# Minibinder variants against a DUF1893 protein

The target is the DUF1893 domain-containing protein from unclassified Theionarchaea.

Target sequence: MYTDLESAKREFKRTKAAFVIVKDEKVVARSAEKGVAPFFFAANGLGEQVKNASLADKIVGKAVALLTVNSQMISVYTPLISDPAVKVLNDYNIYWEADQIVAMILNRNKDDQCPIEKMVTACDTPEEAFSILKRKFRG

Starting binder sequence: MSSREETALFFDINQAVRAGVDPAEIVAFIEANADRLSREQIRNRYYQFRDKQPAVGERLLELLRR

In silico complex, binder last:
């Protein structure tokens, strides 16, 4: 279990990926594509294959944290995690490691919160976040 | 390697907290391994446990202040 997280961290750093998902010592998904949508589609498309998987992701906010819970992943590494994401991962007993902890994930202009984070701010459950993001990314 | 060993150690601490192991035993385990823990991981675990397992969190905070 911890070996999958170490493998995800190593592959993430080696390839400069946006995210890497490892399960049972195998990389089951990797992408250099930025944003929450590529992660959403990878995790949703793999379904049960990411249960008990380990994630390395460039930026973990509340949206990624709730999607991680929805997919039943067990550990997360990220260079950058937000306070709301820490709360989600703690509430669902997901092991996490981060280089930096920040109050919120900002937009590219650094003058407001990330739009995706705004969409999930009021979510109380991973299912709610999944439904909101599914609608967002389909349309 | 040292990073791998540290991750394994903190993963075990996390599993013990989840399993409801007596906080005093977890604190003793942390103390026994204190010289091998990085400040970064101690900080992450403090944020992880400070609300849900205060005894463990307080010990981690004390280590950060050493």
């Amino acid at each position: 279990m911890y070996t999958d997280l170490e493998s995800a961290k190593r592959e993430f750093k080696r390839t400069k990926a946006a995210f890497v998902i490892v399960k049972d010592e195998k990389v089951v998904a990797r992408s250099a594509e930025k944003g929450v949508a590529p992660f959403f589609f990878a995790a949703n498309g793999l379904g049960e294959q990411v249960k008990n998987a380990s994630l390395a992701d460039k930026i973990v906010g509340k949206a990624v944290a709730l999607l991680t819970v929805n997919s039943q992943m067990i550990s997360v590494y990220t260079p950058l995690i937000s306070d709301p994401a820490v709360k989600v991962l703690n509430d669902y007993n997901i092991y996490w490691e981060a280089d930096q902890i920040v109050a919120m994930i900002l937009n590219r202009n650094k003058d407001d919160q990330c739009p995706i984070e705004k969409m999930v701010t009021a979510c109380d459950t991973p299912e709610e976040a999944f439904s909101i993001l599914k609608r967002k990314f389909r349309g | 390697m040292s990073s791998r060993e540290e991750t394994a150690l903190f993963f075990d601490i996390n599993q013990a907290v989840r399993a409801g192991v007596d906080p005093a035993e977890i604190v003793a385990f942390i103390e026994a391994n204190a010289d091998r823990l990085s400040r970064e991981q101690i900080r992450n675990r403090y944020y992880q446990f400070r609300d849900k397992q205060p005894a463990v969190g307080e010990r981690l905070l004390e280590l950060l202040r050493r």

All structures and binding effects described here are computational predictions, not laboratory measurements.

## Y47A

Binder Y47, in helix 3, has no reliable contacts because the starting design is not confidently placed on the target. What does trimming it to alanine do?

Result: Predicted binding is weaker. Placement remains uncertain, so contacts cannot explain the loss.

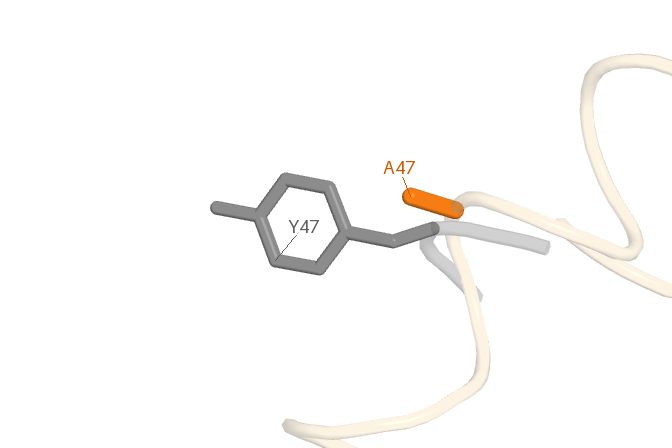
Y47A, with the old binder overlaid on the new pose, the old side chain gray and the new orange; target residues, blue elsewhere, are too distant to draw. Only one of the repeated predictions is pictured each time, with dashes for its possible hydrogen bonds; only those that persist from model to model count as bonds in the text.

## Q48H

Binder Q48, also in helix 3, has no known partner. How does a histidine ring fare in place of its amide?

Result: The variant is predicted to bind worse, and it too lacks a dependable pose.

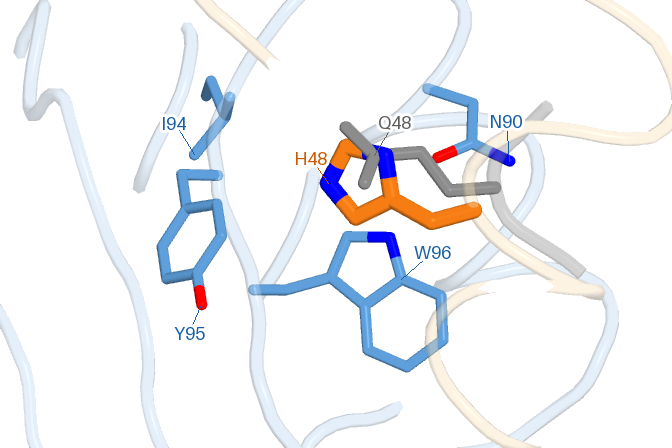
Q48H with target N90, I94, Y95 and W96.

## E40P

What happens when proline replaces binder E40, a helix 3 acid with undefined contacts?

Result: Predicted binding is essentially unchanged, and the mutation is not kept. The pose stays unresolved.

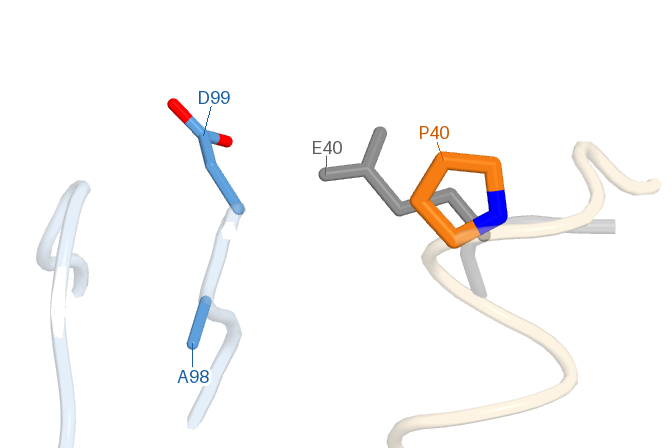
E40P with target A98 and D99.

## F10W

Binder F10 lies in helix 1, its partners uncertain. Does a larger aromatic ring help?

Result: Predicted binding is reduced, with no trustworthy interface to show why.

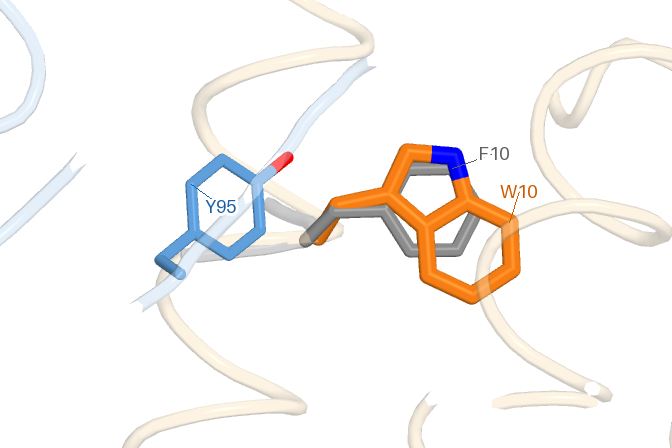
F10W with target Y95.

## R45L

Binder R45, in helix 3, has no assignable contacts. What follows from exchanging its charge for hydrophobic leucine?

Result: Predicted binding is weaker. The binder's position is still in doubt.

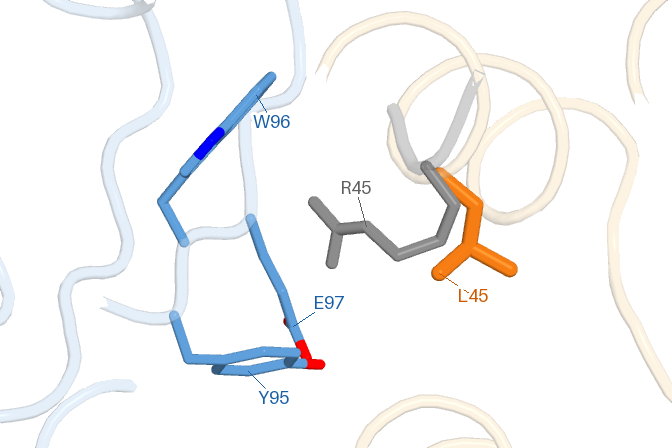
R45L with target Y95, W96 and E97.

## R4K

Lysine preserves the charge of binder R4, whose contacts from helix 1 are unknown. Does the swap matter?

Result: Predicted binding is about the same, again without a settled pose. R4 stays.

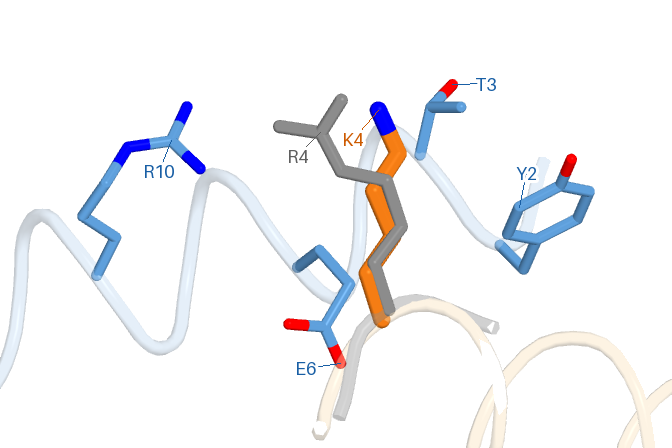
R4K with target Y2, T3, E6 and R10.

## F10N/R45I

Neither binder F10 nor R45 has a defined partner. What if the first becomes polar and the second hydrophobic?

Result: The pair is predicted to bind worse. Placement is unreliable, and neither mutation can be singled out.

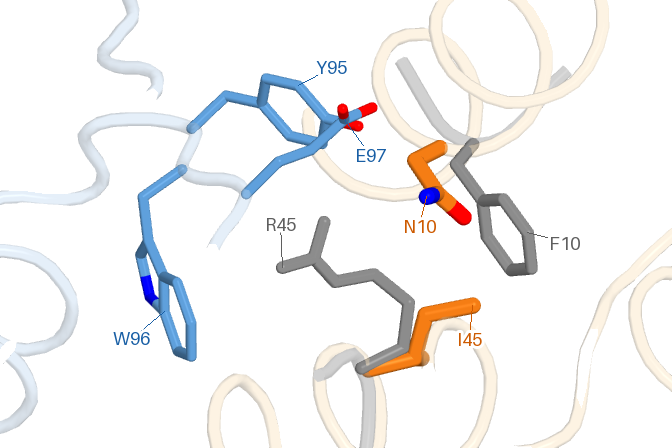
F10N/R45I with target Y95, W96 and E97.

## D12A/R18L

Binder D12 and R18 sit in helix 1 without established contacts. What does making both nonpolar do?

Result: Predicted binding is stronger, and this variant becomes the parent sequence. The binder now has a credible pose, with L18 against target N93 and A12 making no consistent contact. Leucine may supply useful packing, although this comparison cannot divide the credit.

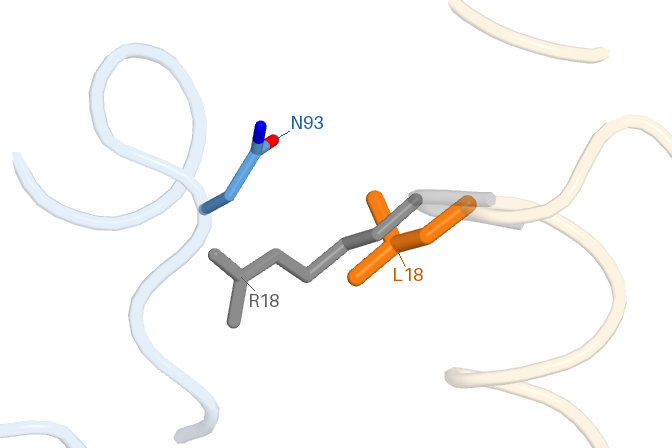
R18L with target N93.

## Q15E

Binder Q15, in helix 1, has no lasting contact with the target. Does a negative charge here make a difference?

Result: Predicted binding is reduced. E15 finds no steady partner either, while binder F10 gains packing with target Y95 and binder R43 loses it with target I101. The effect is probably indirect.

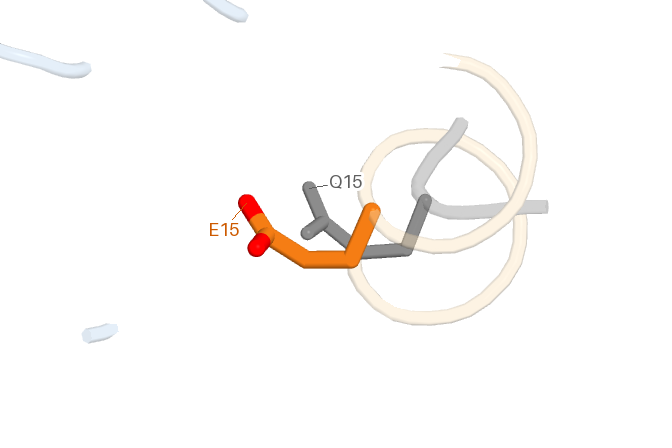
Q15E, with no target residue near enough to draw.

## L18R

Binder L18 rests against target N93. What happens if arginine returns while A12 stays?

Result: The variant is predicted to bind worse, and its pose becomes uncertain. This isolates a contribution from L18, whose compact nonpolar side chain may fit against target N93 better than a long, charged one.

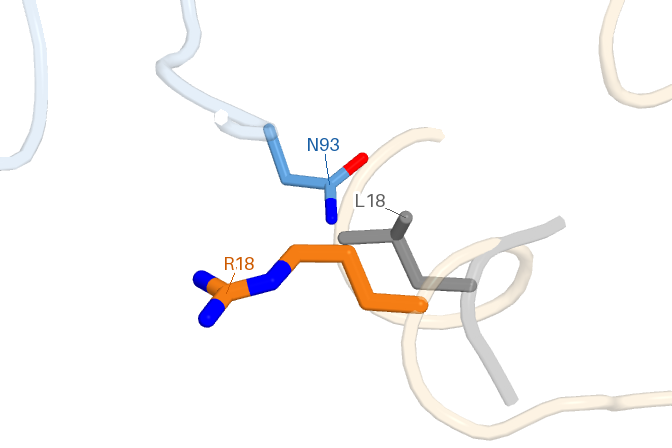
L18R with target N93.

## T7R

Binder T7, in helix 1, touches target Y2 and hydrogen-bonds to target E6 and E97. How does arginine fare beside these acids?

Result: Predicted binding is much weaker, and no reliable pose remains. Despite its complementary charge, arginine is probably too long for a site where threonine offers both close packing and a hydroxyl.

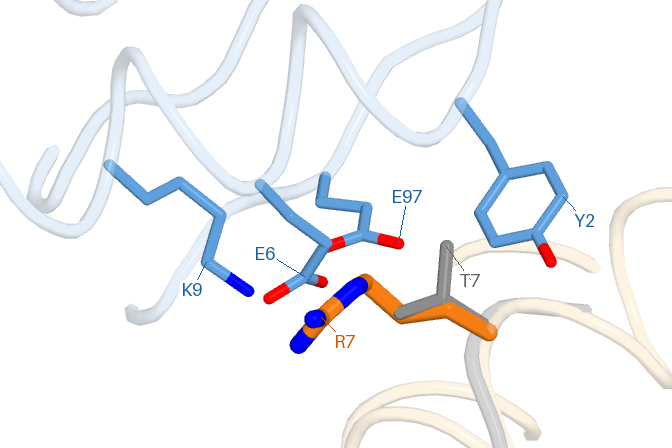
T7R overlaid on the parent's pose, with target Y2, E6, K9 and E97.

## T7M/Y47A

Binder T7 engages target Y2, E6 and E97, while binder Y47 lies against target W96 and I101 and has a backbone hydrogen bond with target N90. What do methionine and alanine do in their places?

Result: Predicted binding is sharply reduced, and placement is no longer confident. Losing the threonine hydroxyl, the aromatic ring or both could be responsible.

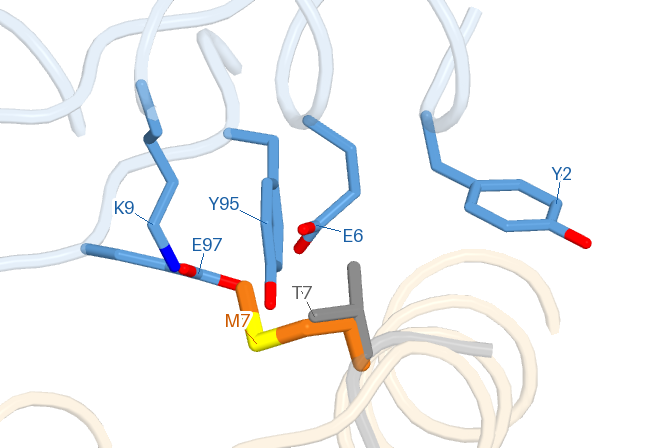
T7M overlaid on the parent's pose, with target Y2, E6, K9, Y95 and E97.

## L18N/E40D

Binder L18 meets target N93, and binder E40 sits near the similarly charged target D99. What comes of a polar residue at 18 and a shorter acid at 40?

Result: This variant is predicted to bind worse, with an ill-defined pose. Lost leucine packing would agree with L18R, but E40D may also contribute.

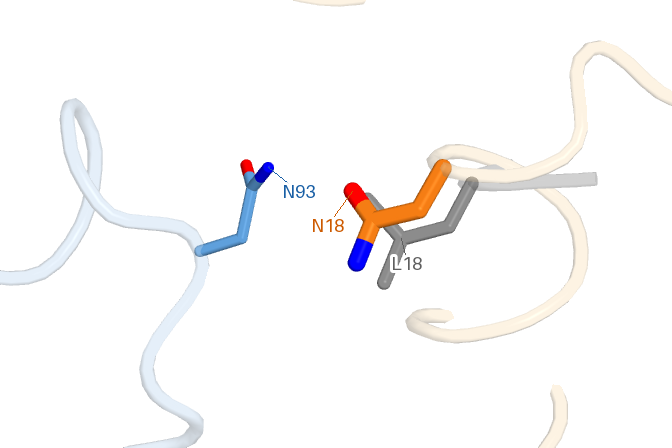
L18N with target N93.

## E40R/Q48F

Binder E40 is close to target D99, while binder Q48 only grazes target N90 and W96. Does reversing the charge and adding a ring help?

Result: Predicted binding is far weaker. No dependable pose emerges to support a salt bridge. Either larger side chain might crowd the interface, but their effects cannot be separated.

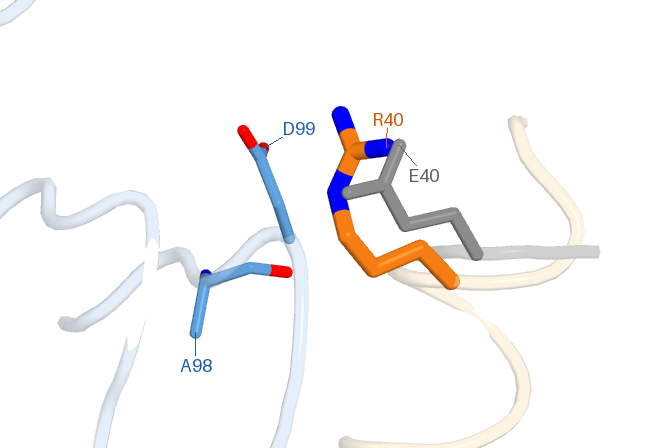
E40R overlaid on the parent's pose, with target A98 and D99.

## E6S

The binder's own E6, in helix 1, makes no persistent target contact. What does a small, neutral serine change?

Result: Predicted binding is greatly improved, and E6S joins the parent sequence. S6 has no steady partner, but binder R4, F10 and F11 gain packing with target E6, Y95 and L5, respectively. Removing a negative charge may help helix 1 settle near the target's acids.

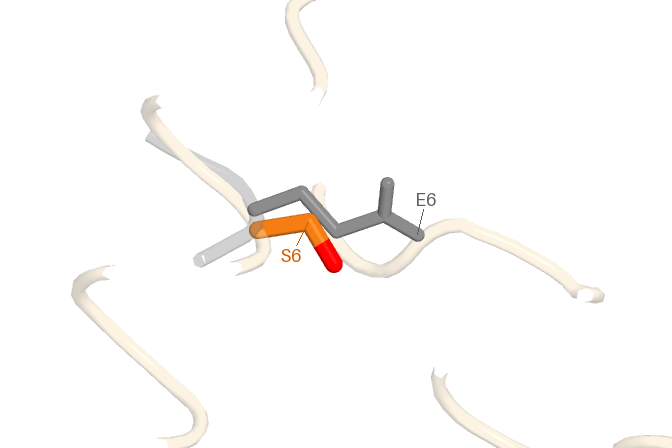
E6S, with no target residue within drawing distance.

## F10G

Binder F10 now leans on target Y95. What happens when glycine removes its side chain?

Result: The variant is predicted to bind better and becomes the parent sequence. G10 only brushes target Y95, while binder T7 gains packing with target Y2 and E97 and a hydrogen bond to E97. Binder F11 and Q41 lose packing with target L5 and E97, respectively, and binder R43 loses its hydrogen bond to the target A98 backbone. Less bulk may let T7 seat more closely, which would fit the earlier loss with F10W.

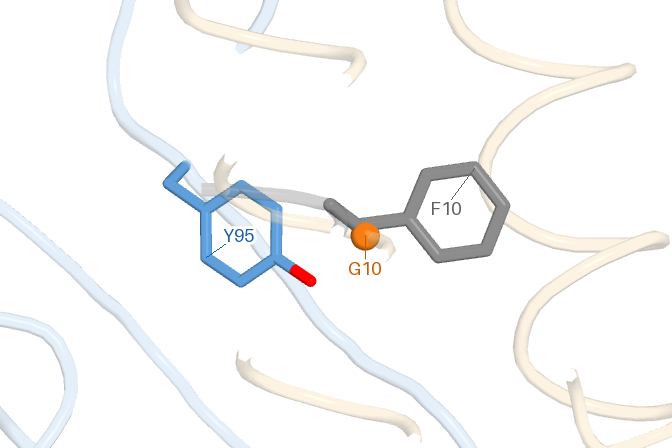
F10G with target Y95.

## F11L

Binder F11, in helix 1, nestles among target M1, Y2 and Y95. Can leucine stand in for the ring?

Result: Predicted binding is roughly unchanged, and the parent sequence keeps F11. L11 retains only target Y95, and binder T7 and A8 lose packing with target Y2. The contacts do not explain why this costs so little.

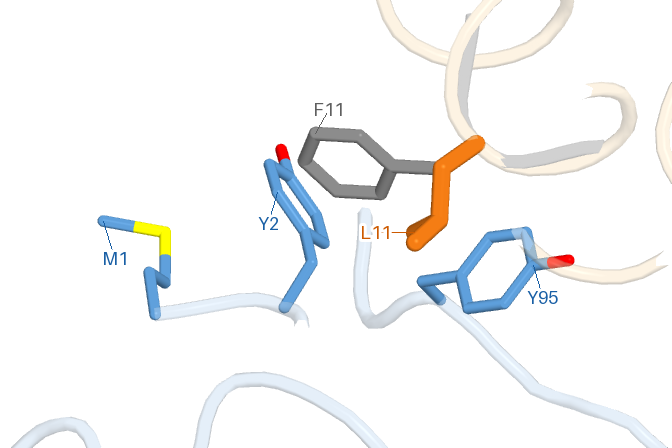
F11L with target M1, Y2 and Y95.

## E6S/F10G/D12A/R18L

The best design overall carries these four mutations. It has a confidently modelled interface and is predicted to bind far better than the start.

Final binder sequence: MSSRESTALGFAINQAVLAGVDPAEIVAFIEANADRLSREQIRNRYYQFRDKQPAVGERLLELLRR

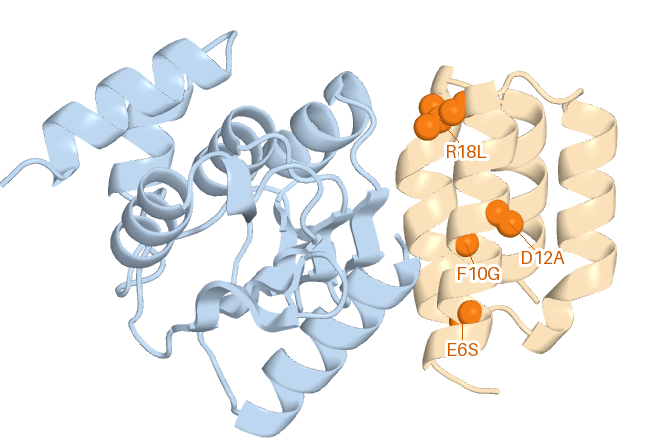
The final complex, with the target pale blue, the binder pale orange and side chains that differ from the start as orange spheres.

In binder helix 1, the predictions favor a small hydroxyl-bearing residue at position 7, where threonine packs with target Y2 and hydrogen-bonds to target E6 and E97. They also favor leucine at 18 against target N93, and accept phenylalanine or leucine at 11 against target Y95. Small, neutral residues suit positions 6 and 10, while alanine at 12 has no separately demonstrated benefit.

In helix 3, the modelled interface uses polar and aromatic side chains along a target strand. Binder Q41 hydrogen-bonds to target Y95 and E97, and binder N44 and R45 bond to the target backbone at A98 and W96, respectively. The ring of binder Y47 covers target W96 and I101, binder Q48 also meets W96, and binder K52 reaches the backbone of target N90 in a nearby helix.

The predictions argue against long side chains at binder position 7, bulky rings at 10, an acid at 6 or 15, arginine at 18, and the E40R/Q48F pair. Neither variant that places arginine beside the target's acids improves predicted binding, which suggests that complementary charge is no substitute for close fit.